# An antibody against a Gemmatimonadota chromo domain-containing protein

A phenylalanine lay on a β-strand of the target, an aromatic landmark in a site otherwise rich in acidic side chains. The target was a chromo domain-containing protein from Gemmatimonadota, possibly a single domain of it, and the binder was an antibody Fv. All structures and binding effects described here were predicted by computation, and none was measured.

Target sequence: MKDATLGGYIREHERPPAFEGRDGDSYTVEIITELSDEGTWCAYLFFLRWEGDEPIGHVESEYLVEAATEAAVRAEVGKLTLHEVRRVLDGLVSG

Starting antibody: VH: EVQLVESGGGLIQPGGSLRLSCVVSGFTVSSYSMSWIRQAPGKGLEWVSVIYVTGLIVYADSVKGRFTISRDSSQNTLYLQMNSLRAEDTAVYYCARRRRYKMAWGQGTLVTVSS VL: DIQMTQSPSPLSASVGDRVTITCQASQDIRKKLNWYQQKPGKAPKLLIHDATKLEAGVPSRFSGSGSGTDFTFTISSLQPEDIATYYCQQEQNFKMTFGGGTKVEIK

This is the structural model for those sequences.
């Protein structure tokens, strides 16, 4: 698991990985892509916060990647290791 | 280029129902998080509902159980089904496309709930 | 639920004045706060996101500051075209709540 990438995890398990944040809550992560006004694609991480089976909120990273196509930005964010994704989450929940 | 056009507003009695439509162009409705925001005459903005690109749906407490947000990719349209309407639901209803840090808004459609 | 308290409302000032609007959140929202401008009969327009970051094309006389629970929006030199109602809006949680608005008028 420690060397797995976000993209690799999603392909293998067909579901987003889950993390425990520093705040003790459970999070799942998804890659969100958006087309910019300049015609380039941007991508960021969207973390759903769960309390038991109920979604109770979210946190979002900054745009992490910009590229010419949606597939390219999704692939680039997907190269993040799960450790790197956890580090992004911890930064969002601690400020 | 990006356009959002709301329709379906009108005058309705309390307890009635209306469905608002927001036809979008310049983007695919299912590719972005979409919101309804309303503004009562002479009052501030009030968020009503969001459907995230992930499929998660959230409602304001004041409308939960009465309103339903949905989208139809084949018609490129966002909907708001409003049931059990009350006088306090009187407002201009805006359709908005959420982009991280940037929203695009329609011009609004007026819903008046009055006996 | 996160409540957003905005002040003052309304606000009257002269052309050239420095205008300051404050927004207070009921709980820590970090920097997840946006500022919108709404002119009569128009949809709101985003001016500032993430508390301090100016949108492209927005004049530099507009600025924002703050984090946590206390936020400030400033117009350094009020112009006639700045007559509008200004709203803060939090994005820390799903609810995306707005402040009550500050109507800015020219004396």
């Amino acid at each position: 698991m420690k060397d797995a990438t976000l993209g690799g995890y999603i392909r293998e398990h067909e579901r987003p990985p889950a993390f425990e944040g520093r705040d003790g809550d459970s999070y799942t992560v998804e890659i969100i892509t958006e087309l910019s006004d300049e015609g380039t694609w941007c991508a960021y991480l969207f973390f759903l916060r769960w309390e038991g089976d109920e979604p109770i909120g979210h946190v979002e990273s900054e745009y992490l990647v910009e590229a010419a196509t949606e597939a390219a930005v999704r692939a680039e964010v997907g190269k993040l290791t799960l450790h790197e994704v956890r580090r992004v989450l911890d930064g969002l929940v601690s400020g | 280029e990006v356009q959002l056009v709301e329709s379906g507003g009108g005058l309705i009695q309390p307890g009635g129902s209306l469905r608002l439509s927001c036809v979008v162009s310049g983007f695919t409705v299912s590719s972005y998080s979409m919101s309804w925001i309303r503004q009562a005459p002479g009052k501030g903005l009030e968020w009503v509902s969001v459907i995230y690109v992930t499929g998660l749906i959230v409602y304001a407490d004041s409308v939960k159980g009465r309103f339903t947000i949905s989208r139809d990719s084949s018609q490129n349209t966002l909907y708001l089904q409003m049931n059990s309407l009350r006088a306090e639901d009187t407002a201009v209803y805006y359709c908005a496309r959420r982009r991280r840090y940037k929203m695009a808004w329609g011009q609004g459609t007026l819903v008046t709930v009055s006996s | 639920d996160i409540q957003m308290t905005q002040s003052p409302s309304p606000l009257s000032a002269s052309v050239g004045d420095r205008v300051t609007i404050t927004c207070q959140a009921s709980q820590d929202i970090r920097k997840k706060l946006n500022w919108y401008q709404q002119k009569p009969g128009k949809a709101p327009k985003l001016l500032i996101h993430d508390a301090t970051k100016l949108e492209a094309g927005v004049p530099s006389r507009f600025s924002g500051s703050g984090s946590g629970t206390d936020f400030t929006f400033t117009i350094s030199s009020l112009q006639p075209e700045d007559i509008a109602t200004y709203y803060c809006q939090q994005e820390q949680n799903f609810k995306m709540t707005f402040g009550g608005g500050t109507k800015v008028e020219i004396k």

Antibody residues are marked HC for the heavy chain or LC for the light chain, and are numbered sequentially along each chain. Unmarked residues belong to the target.

In the starting model, CDR-H2 covered that phenylalanine, Phe46, along with Ile32, while LC Phe94 lay along the strand from Pro55 to His58. The basic CDR-H3 reached toward Asp37 and Glu60. Each trial mutated the best design so far, called the reference, and was compared with it.

## Ile32 and the margins of the site

In this binder, HC V53T with LC D50G was predicted to reduce binding. HC Val53 had rested on Ile32, and LC Asp50 had sat near the like charge of Glu62. Threonine may have been too polar for the first position, outweighing any relief of repulsion at the second. The complex could not be modelled reliably, however, and the two effects were not separable.

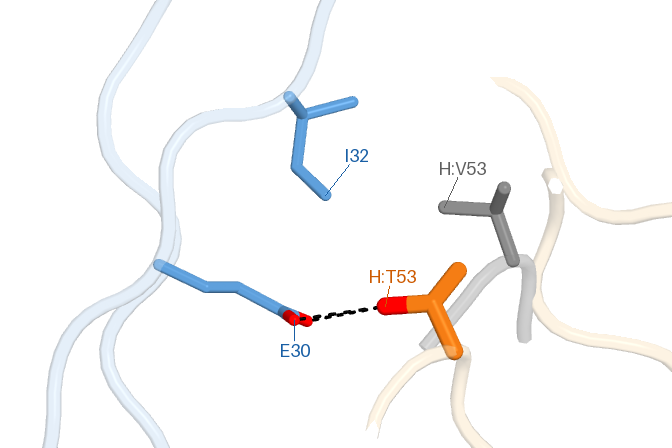
HC V53T near Glu30 and Ile32, with the old side chain in gray, the new one in orange and target residues in blue. Each close-up shows one of several predicted models, with close polar atoms joined by dashes; the text follows the consensus of the predictions, so the two can differ.

Against the target, the form carrying HC V53F and HC Y101F performed worse than the reference in the prediction. The first mutation put a bulky ring in place of the valine on Ile32. The second removed the hydroxyl through which HC Tyr101 had hydrogen-bonded to Glu62. With no dependable binding geometry, neither could be singled out as the cause.

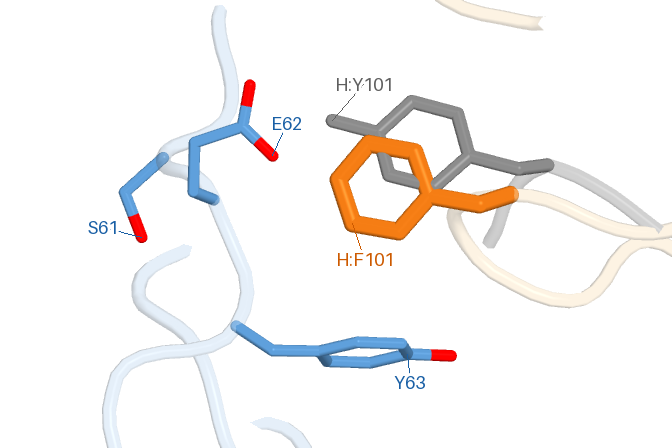
HC Y101F beside Ser61, Glu62 and Tyr63.

The LC R30I variant showed poorer predicted binding. LC Arg30, in CDR-L1, had touched Leu92 near the target's C-terminus and hydrogen-bonded to its backbone. An isoleucine side chain could not donate that bond, and it also cost a positive charge facing an acidic protein. Both explanations were tentative, because the variant's placement was uncertain.

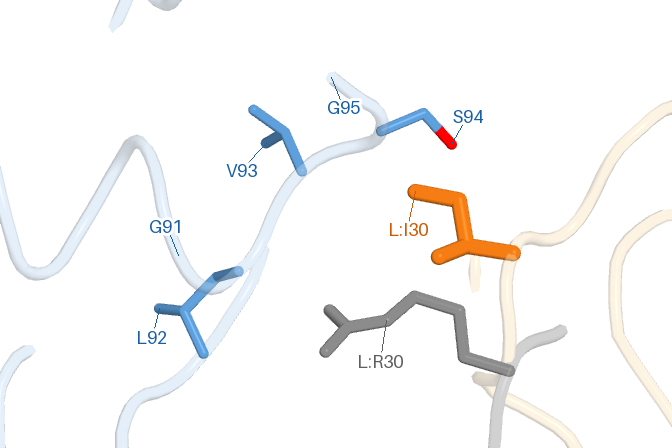
LC R30I with the target segment from Gly91 to Gly95.

## CDR-H3 and the Ser61–Tyr63 loop

Applied to the reference, HC Y101P with LC D50E was predicted to be binding-neutral. The proline kept the contact with Tyr63 but gave up the hydrogen bond to Glu62, and LC Glu50 found no lasting partner. The salt bridge to Asp37 passed from HC Arg99 to HC Arg97, suggesting that this arginine-rich loop could meet the same acid in more than one way. The reference was retained.

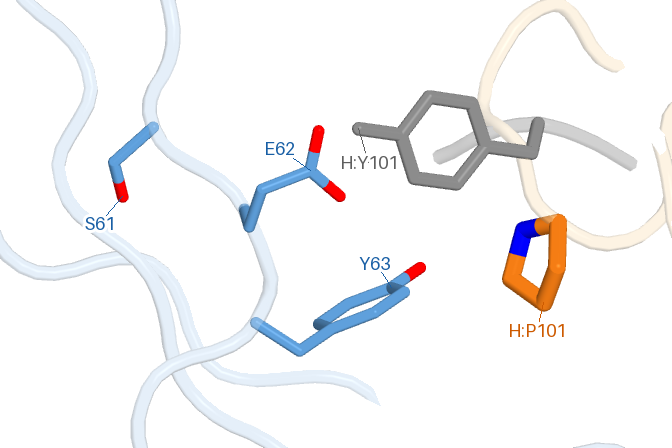
HC Y101P next to Ser61, Glu62 and Tyr63.

HC Y101K weakened predicted binding. A lysine near Glu62 might have seemed a natural partner, but no well-defined complex emerged. Since proline had been tolerated, the lost hydrogen bond was an insufficient explanation. A flexible, charged chain may have sat less well against Tyr63 than a ring did.

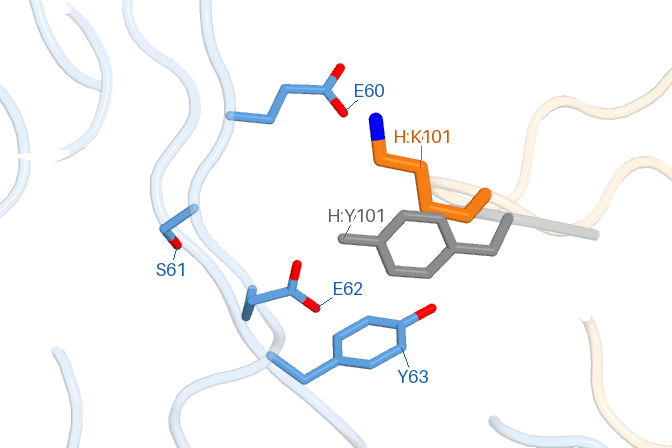
HC Y101K alongside the stretch from Glu60 to Tyr63.

In this binder, HC T54I with HC R100Q boosted predicted binding. HC Ile54 kept the threonine's contacts with Glu30 and Phe46 and also reached Leu48, plausibly a better match for that nonpolar surface. HC Gln100 retained the contact with Tyr63 and a hydrogen bond to the Ser61 backbone, while losing the arginine's other interactions, including its salt bridge to Glu60. The gain could not be apportioned, and both mutations entered the reference.

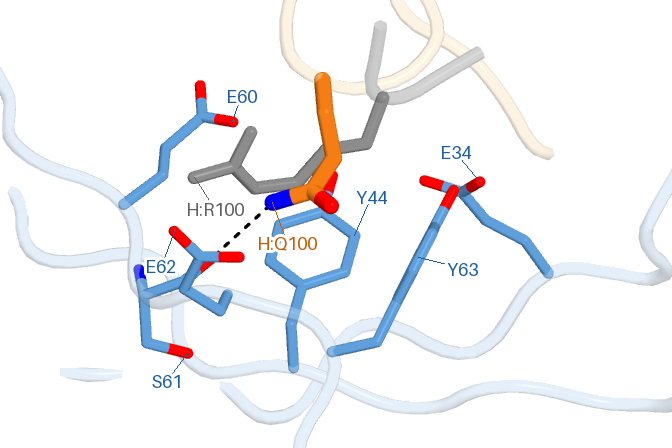
HC R100Q among Glu34, Tyr44, Glu60, Ser61, Glu62 and Tyr63.

## The Pro55–His58 strand and its neighbors

Against the target, the LC F94L form was predicted to perform far better than the reference. Like the phenylalanine, this CDR-L3 leucine lay against Pro55, Ile56, Gly57 and His58, although it no longer reached Leu48. Added contact therefore did not explain the gain. Glycine leaves a strand's backbone exposed, and a smaller aliphatic group may have settled onto it more comfortably than a rigid ring. The mutation was carried forward.

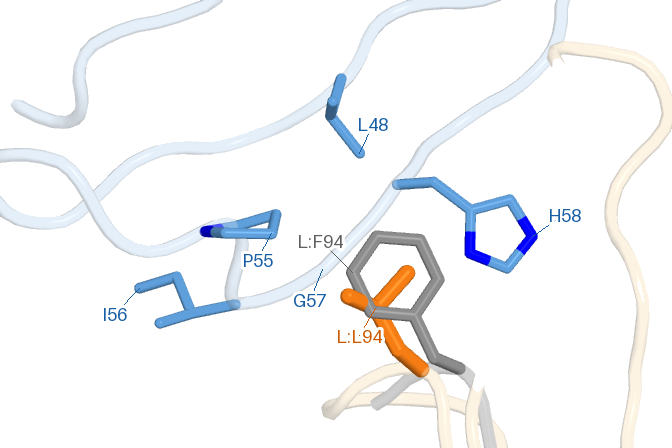
LC F94L against Leu48 and the strand from Pro55 to His58.

The variant with HC Y32N and HC Y52S showed much poorer computed binding. HC Tyr32 had leaned on Glu34 and hydrogen-bonded to the Leu35 backbone, whereas asparagine only grazed Glu34. HC Tyr52 had covered Phe46 and His58, and serine held neither. The CDR-H3 salt bridges to Asp37 and Glu38 also disappeared. Stripping away two broad aromatic surfaces was the likely cause, though their separate shares were unknown.

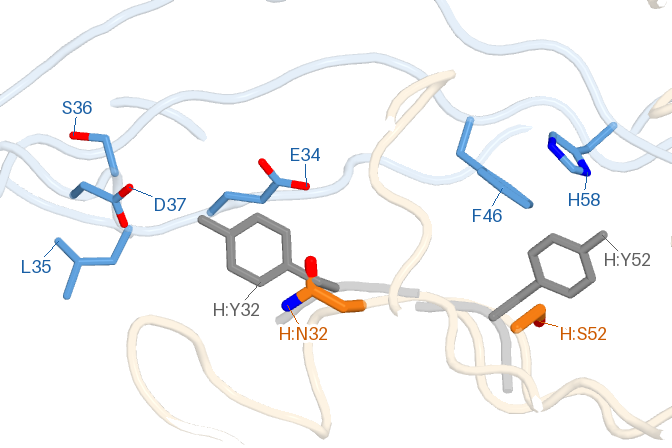
HC Y32N and HC Y52S, shown with Glu34, Leu35, Ser36, Asp37, Phe46 and His58.

Applied to the reference, HC Q100L with LC L94W strongly disfavored binding in the model. Yet both new residues touched more of the target. HC Leu100 spread beyond Tyr63 to Glu34, Tyr44, Glu60 and Glu62, and LC Trp94 added Phe46 and Leu48. Meanwhile, HC Val53 lost touch with Phe46, and LC Glu91 came close to the like-charged Glu60. Crowding by the indole, or a nonpolar leucine among carboxylates, could have outweighed the extra contact.

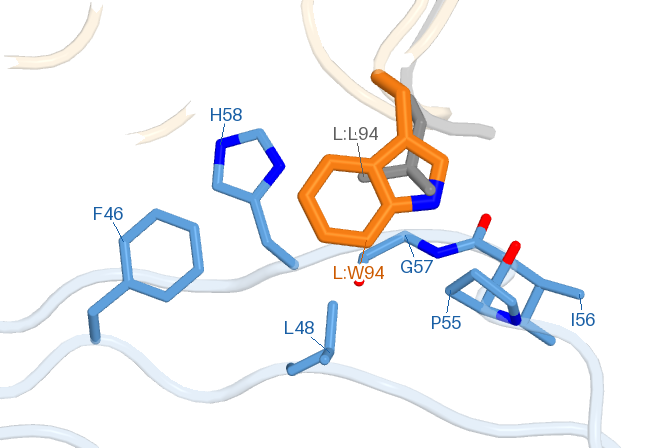
LC L94W with Phe46, Leu48 and residues Pro55 to His58.

LC L94P greatly weakened predicted binding. Of the strand that leucine had covered, proline touched only Gly57. Across the interface, HC Arg97 lost Asp37, and HC Arg99 lost Glu38 and Tyr63. Proline's short reach and constrained backbone may have shifted the whole Fv. Being small and nonpolar was evidently not enough here.

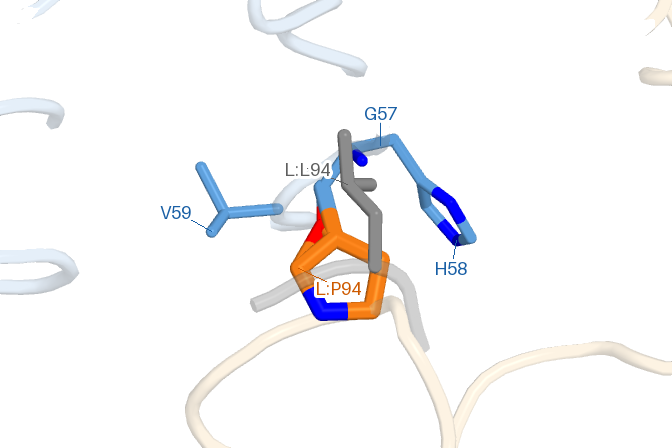
LC L94P near Gly57, His58 and Val59, with the previous binder superimposed on the new pose.

In this binder, HC Y52F with LC N93I did not appreciably alter predicted binding. Phenylalanine covered Phe46 and His58 as tyrosine had, suggesting that the ring mattered more than its hydroxyl. LC Ile93, like the asparagine before it, merely brushed the target. HC Arg99 took over the Glu60 salt bridge from HC Arg98. Neither mutation was kept.

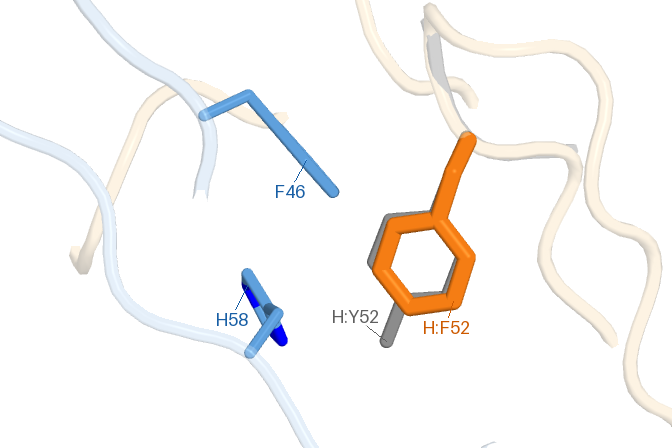
HC Y52F facing Phe46 and His58.

Against the target, the form with LC R30Y and LC L94Y was expected to perform far worse than the reference. By this stage LC Arg30 was modelled in salt bridges with Asp23 and Asp25, and tyrosine replaced these with no persistent contact. LC Tyr94 stayed on Pro55, Ile56 and Gly57 but lost His58. The result was consistent with a poor fit for aromatic rings on this strand, although the lost salt bridges could also have contributed.

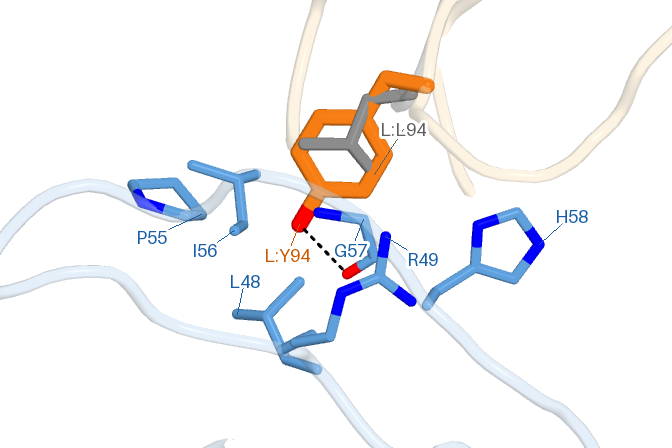
LC L94Y beside Leu48, Arg49 and the Pro55–His58 strand.

The variant combining HC L56R and LC L94R showed much poorer predicted binding. Both leucines had rested on Pro55, so the mutations brought two long, charged chains to a largely nonpolar patch. No trustworthy model of the complex was obtained. The target's overall acidity apparently could not compensate for positive charge placed here.

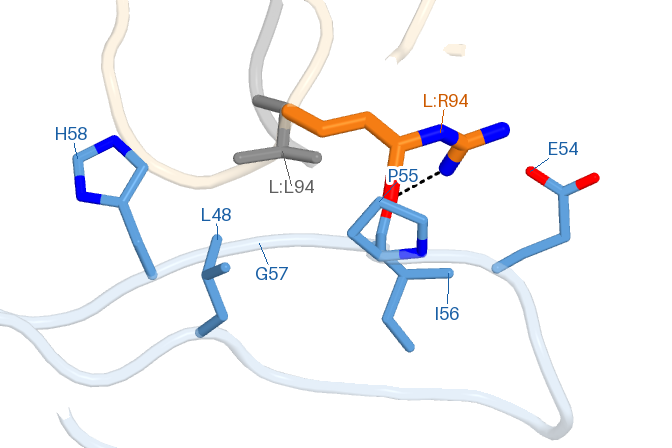
LC L94R with Leu48 and the segment from Glu54 to His58.

## Arg49 and the acidic rim

Applied to the reference, HC R98M with LC Q92Y favored predicted binding. LC Gln92 had held Arg49 through a backbone hydrogen bond. Tyrosine kept this, added a side-chain hydrogen bond and lay against the arginine, a common pairing for an aromatic ring. HC Met98 made no stable contact, but HC Arg99 took up the vacated salt bridge with Glu60, leaving Glu34 and Glu38. Either mutation could have supplied the gain, and both were carried forward.

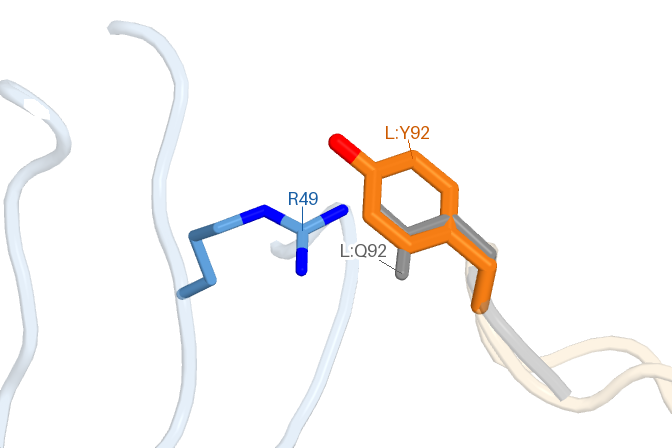
LC Q92Y next to Arg49.

LC Y92I had essentially no effect on predicted binding. Isoleucine preserved the backbone hydrogen bond to Arg49 while losing the tyrosine's side-chain interactions. Those interactions thus appeared dispensable, so the preceding gain may have come from HC Met98 or from something tyrosine and isoleucine shared, such as hydrophobic bulk. Tyrosine remained in the reference.

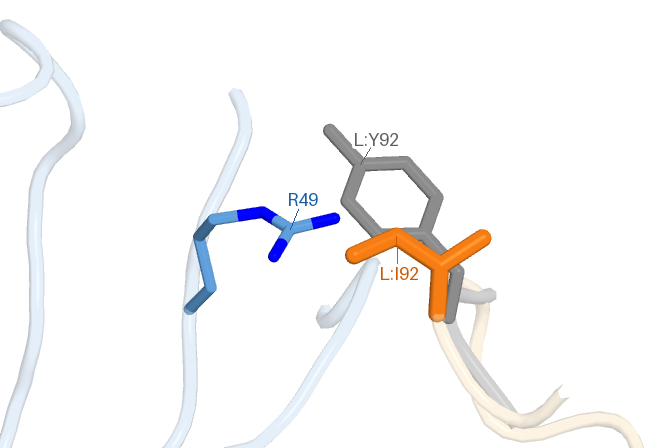
LC Y92I at Arg49.

In this binder, HC S31N left predicted binding about the same. Serine and asparagine both rested against Glu34, and the amide gained no new interaction. This CDR-H1 position seemed to accept either small polar residue, and the serine stayed.

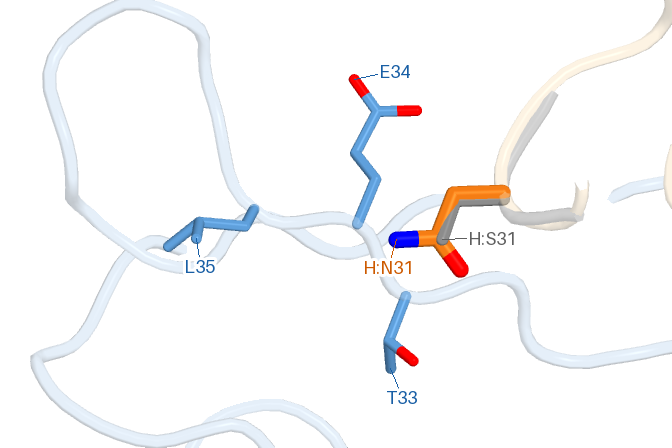
HC S31N beside Thr33, Glu34 and Leu35.

Against the target, the form with HC L56V and LC R30L was computed to perform on a par with the reference. The shorter valine only skimmed Pro55 and Leu48. LC Leu30 exchanged the salt bridges to Asp23 and Asp25 for contact with Val93, and the backbone of LC Glu91 gained a hydrogen bond to His58. LC Arg30 was therefore replaceable in this setting, although isoleucine had fared worse in the starting antibody. Neither mutation was adopted.

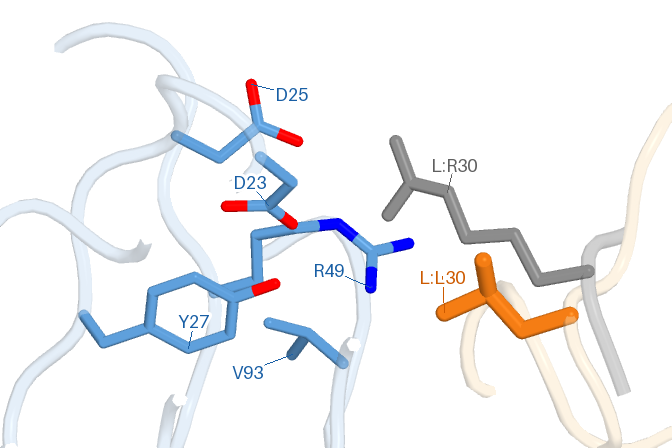
LC R30L among Asp23, Asp25, Tyr27, Arg49 and Val93.

## The assembled interface

The best design carried HC T54I, HC R98M, HC R100Q, LC Q92Y and LC F94L. It was predicted to bind far better than the starting antibody, and its interface was modelled with confidence.

Final antibody: VH: EVQLVESGGGLIQPGGSLRLSCVVSGFTVSSYSMSWIRQAPGKGLEWVSVIYVIGLIVYADSVKGRFTISRDSSQNTLYLQMNSLRAEDTAVYYCARMRQYKMAWGQGTLVTVSS VL: DIQMTQSPSPLSASVGDRVTITCQASQDIRKKLNWYQQKPGKAPKLLIHDATKLEAGVPSRFSGSGSGTDFTFTISSLQPEDIATYYCQQEYNLKMTFGGGTKVEIK

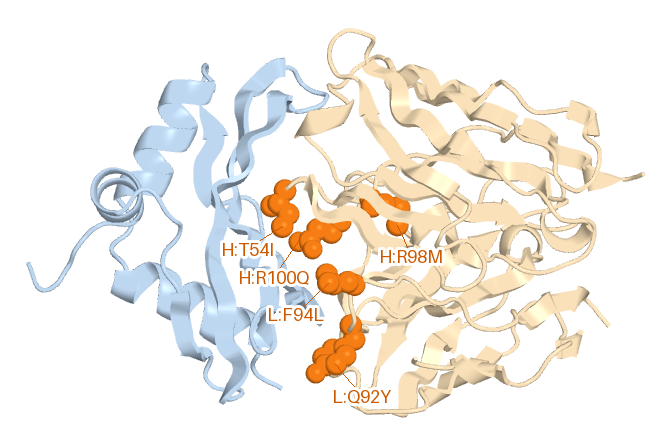
The whole final complex, with the target in pale blue, the binder in pale orange and side chains that differ from the start as orange spheres.

The predictions favored a closely fitted nonpolar center. The clearest preference was for LC Leu94 on the Pro55–His58 strand. Phenylalanine and proline were much poorer there, as were tryptophan, tyrosine and arginine, though these three were tried only alongside other mutations. Around Phe46, the favored arrangement was an aromatic ring at HC 52, valine at HC 53 and isoleucine at HC 54, with an aliphatic residue at HC 56 near Pro55.

At the rim, the models favored HC Tyr32 on Glu34 and basic residues facing the acids: HC Arg97 to Asp37, HC Arg99 to Glu60 and HC Lys102 to Glu34. These pairings shifted between designs, and the arginines at HC 98 and HC 100 were both given up in improved variants. LC 92 held Arg49 through its backbone and accepted tyrosine or isoleucine.

The changes to avoid, by these predictions, were excess bulk or proline at LC 94, arginines over Pro55, lysine at HC 101 and shrinking HC Tyr32 and HC Tyr52 together. Fit at the center appeared to matter more than added contact or added positive charge.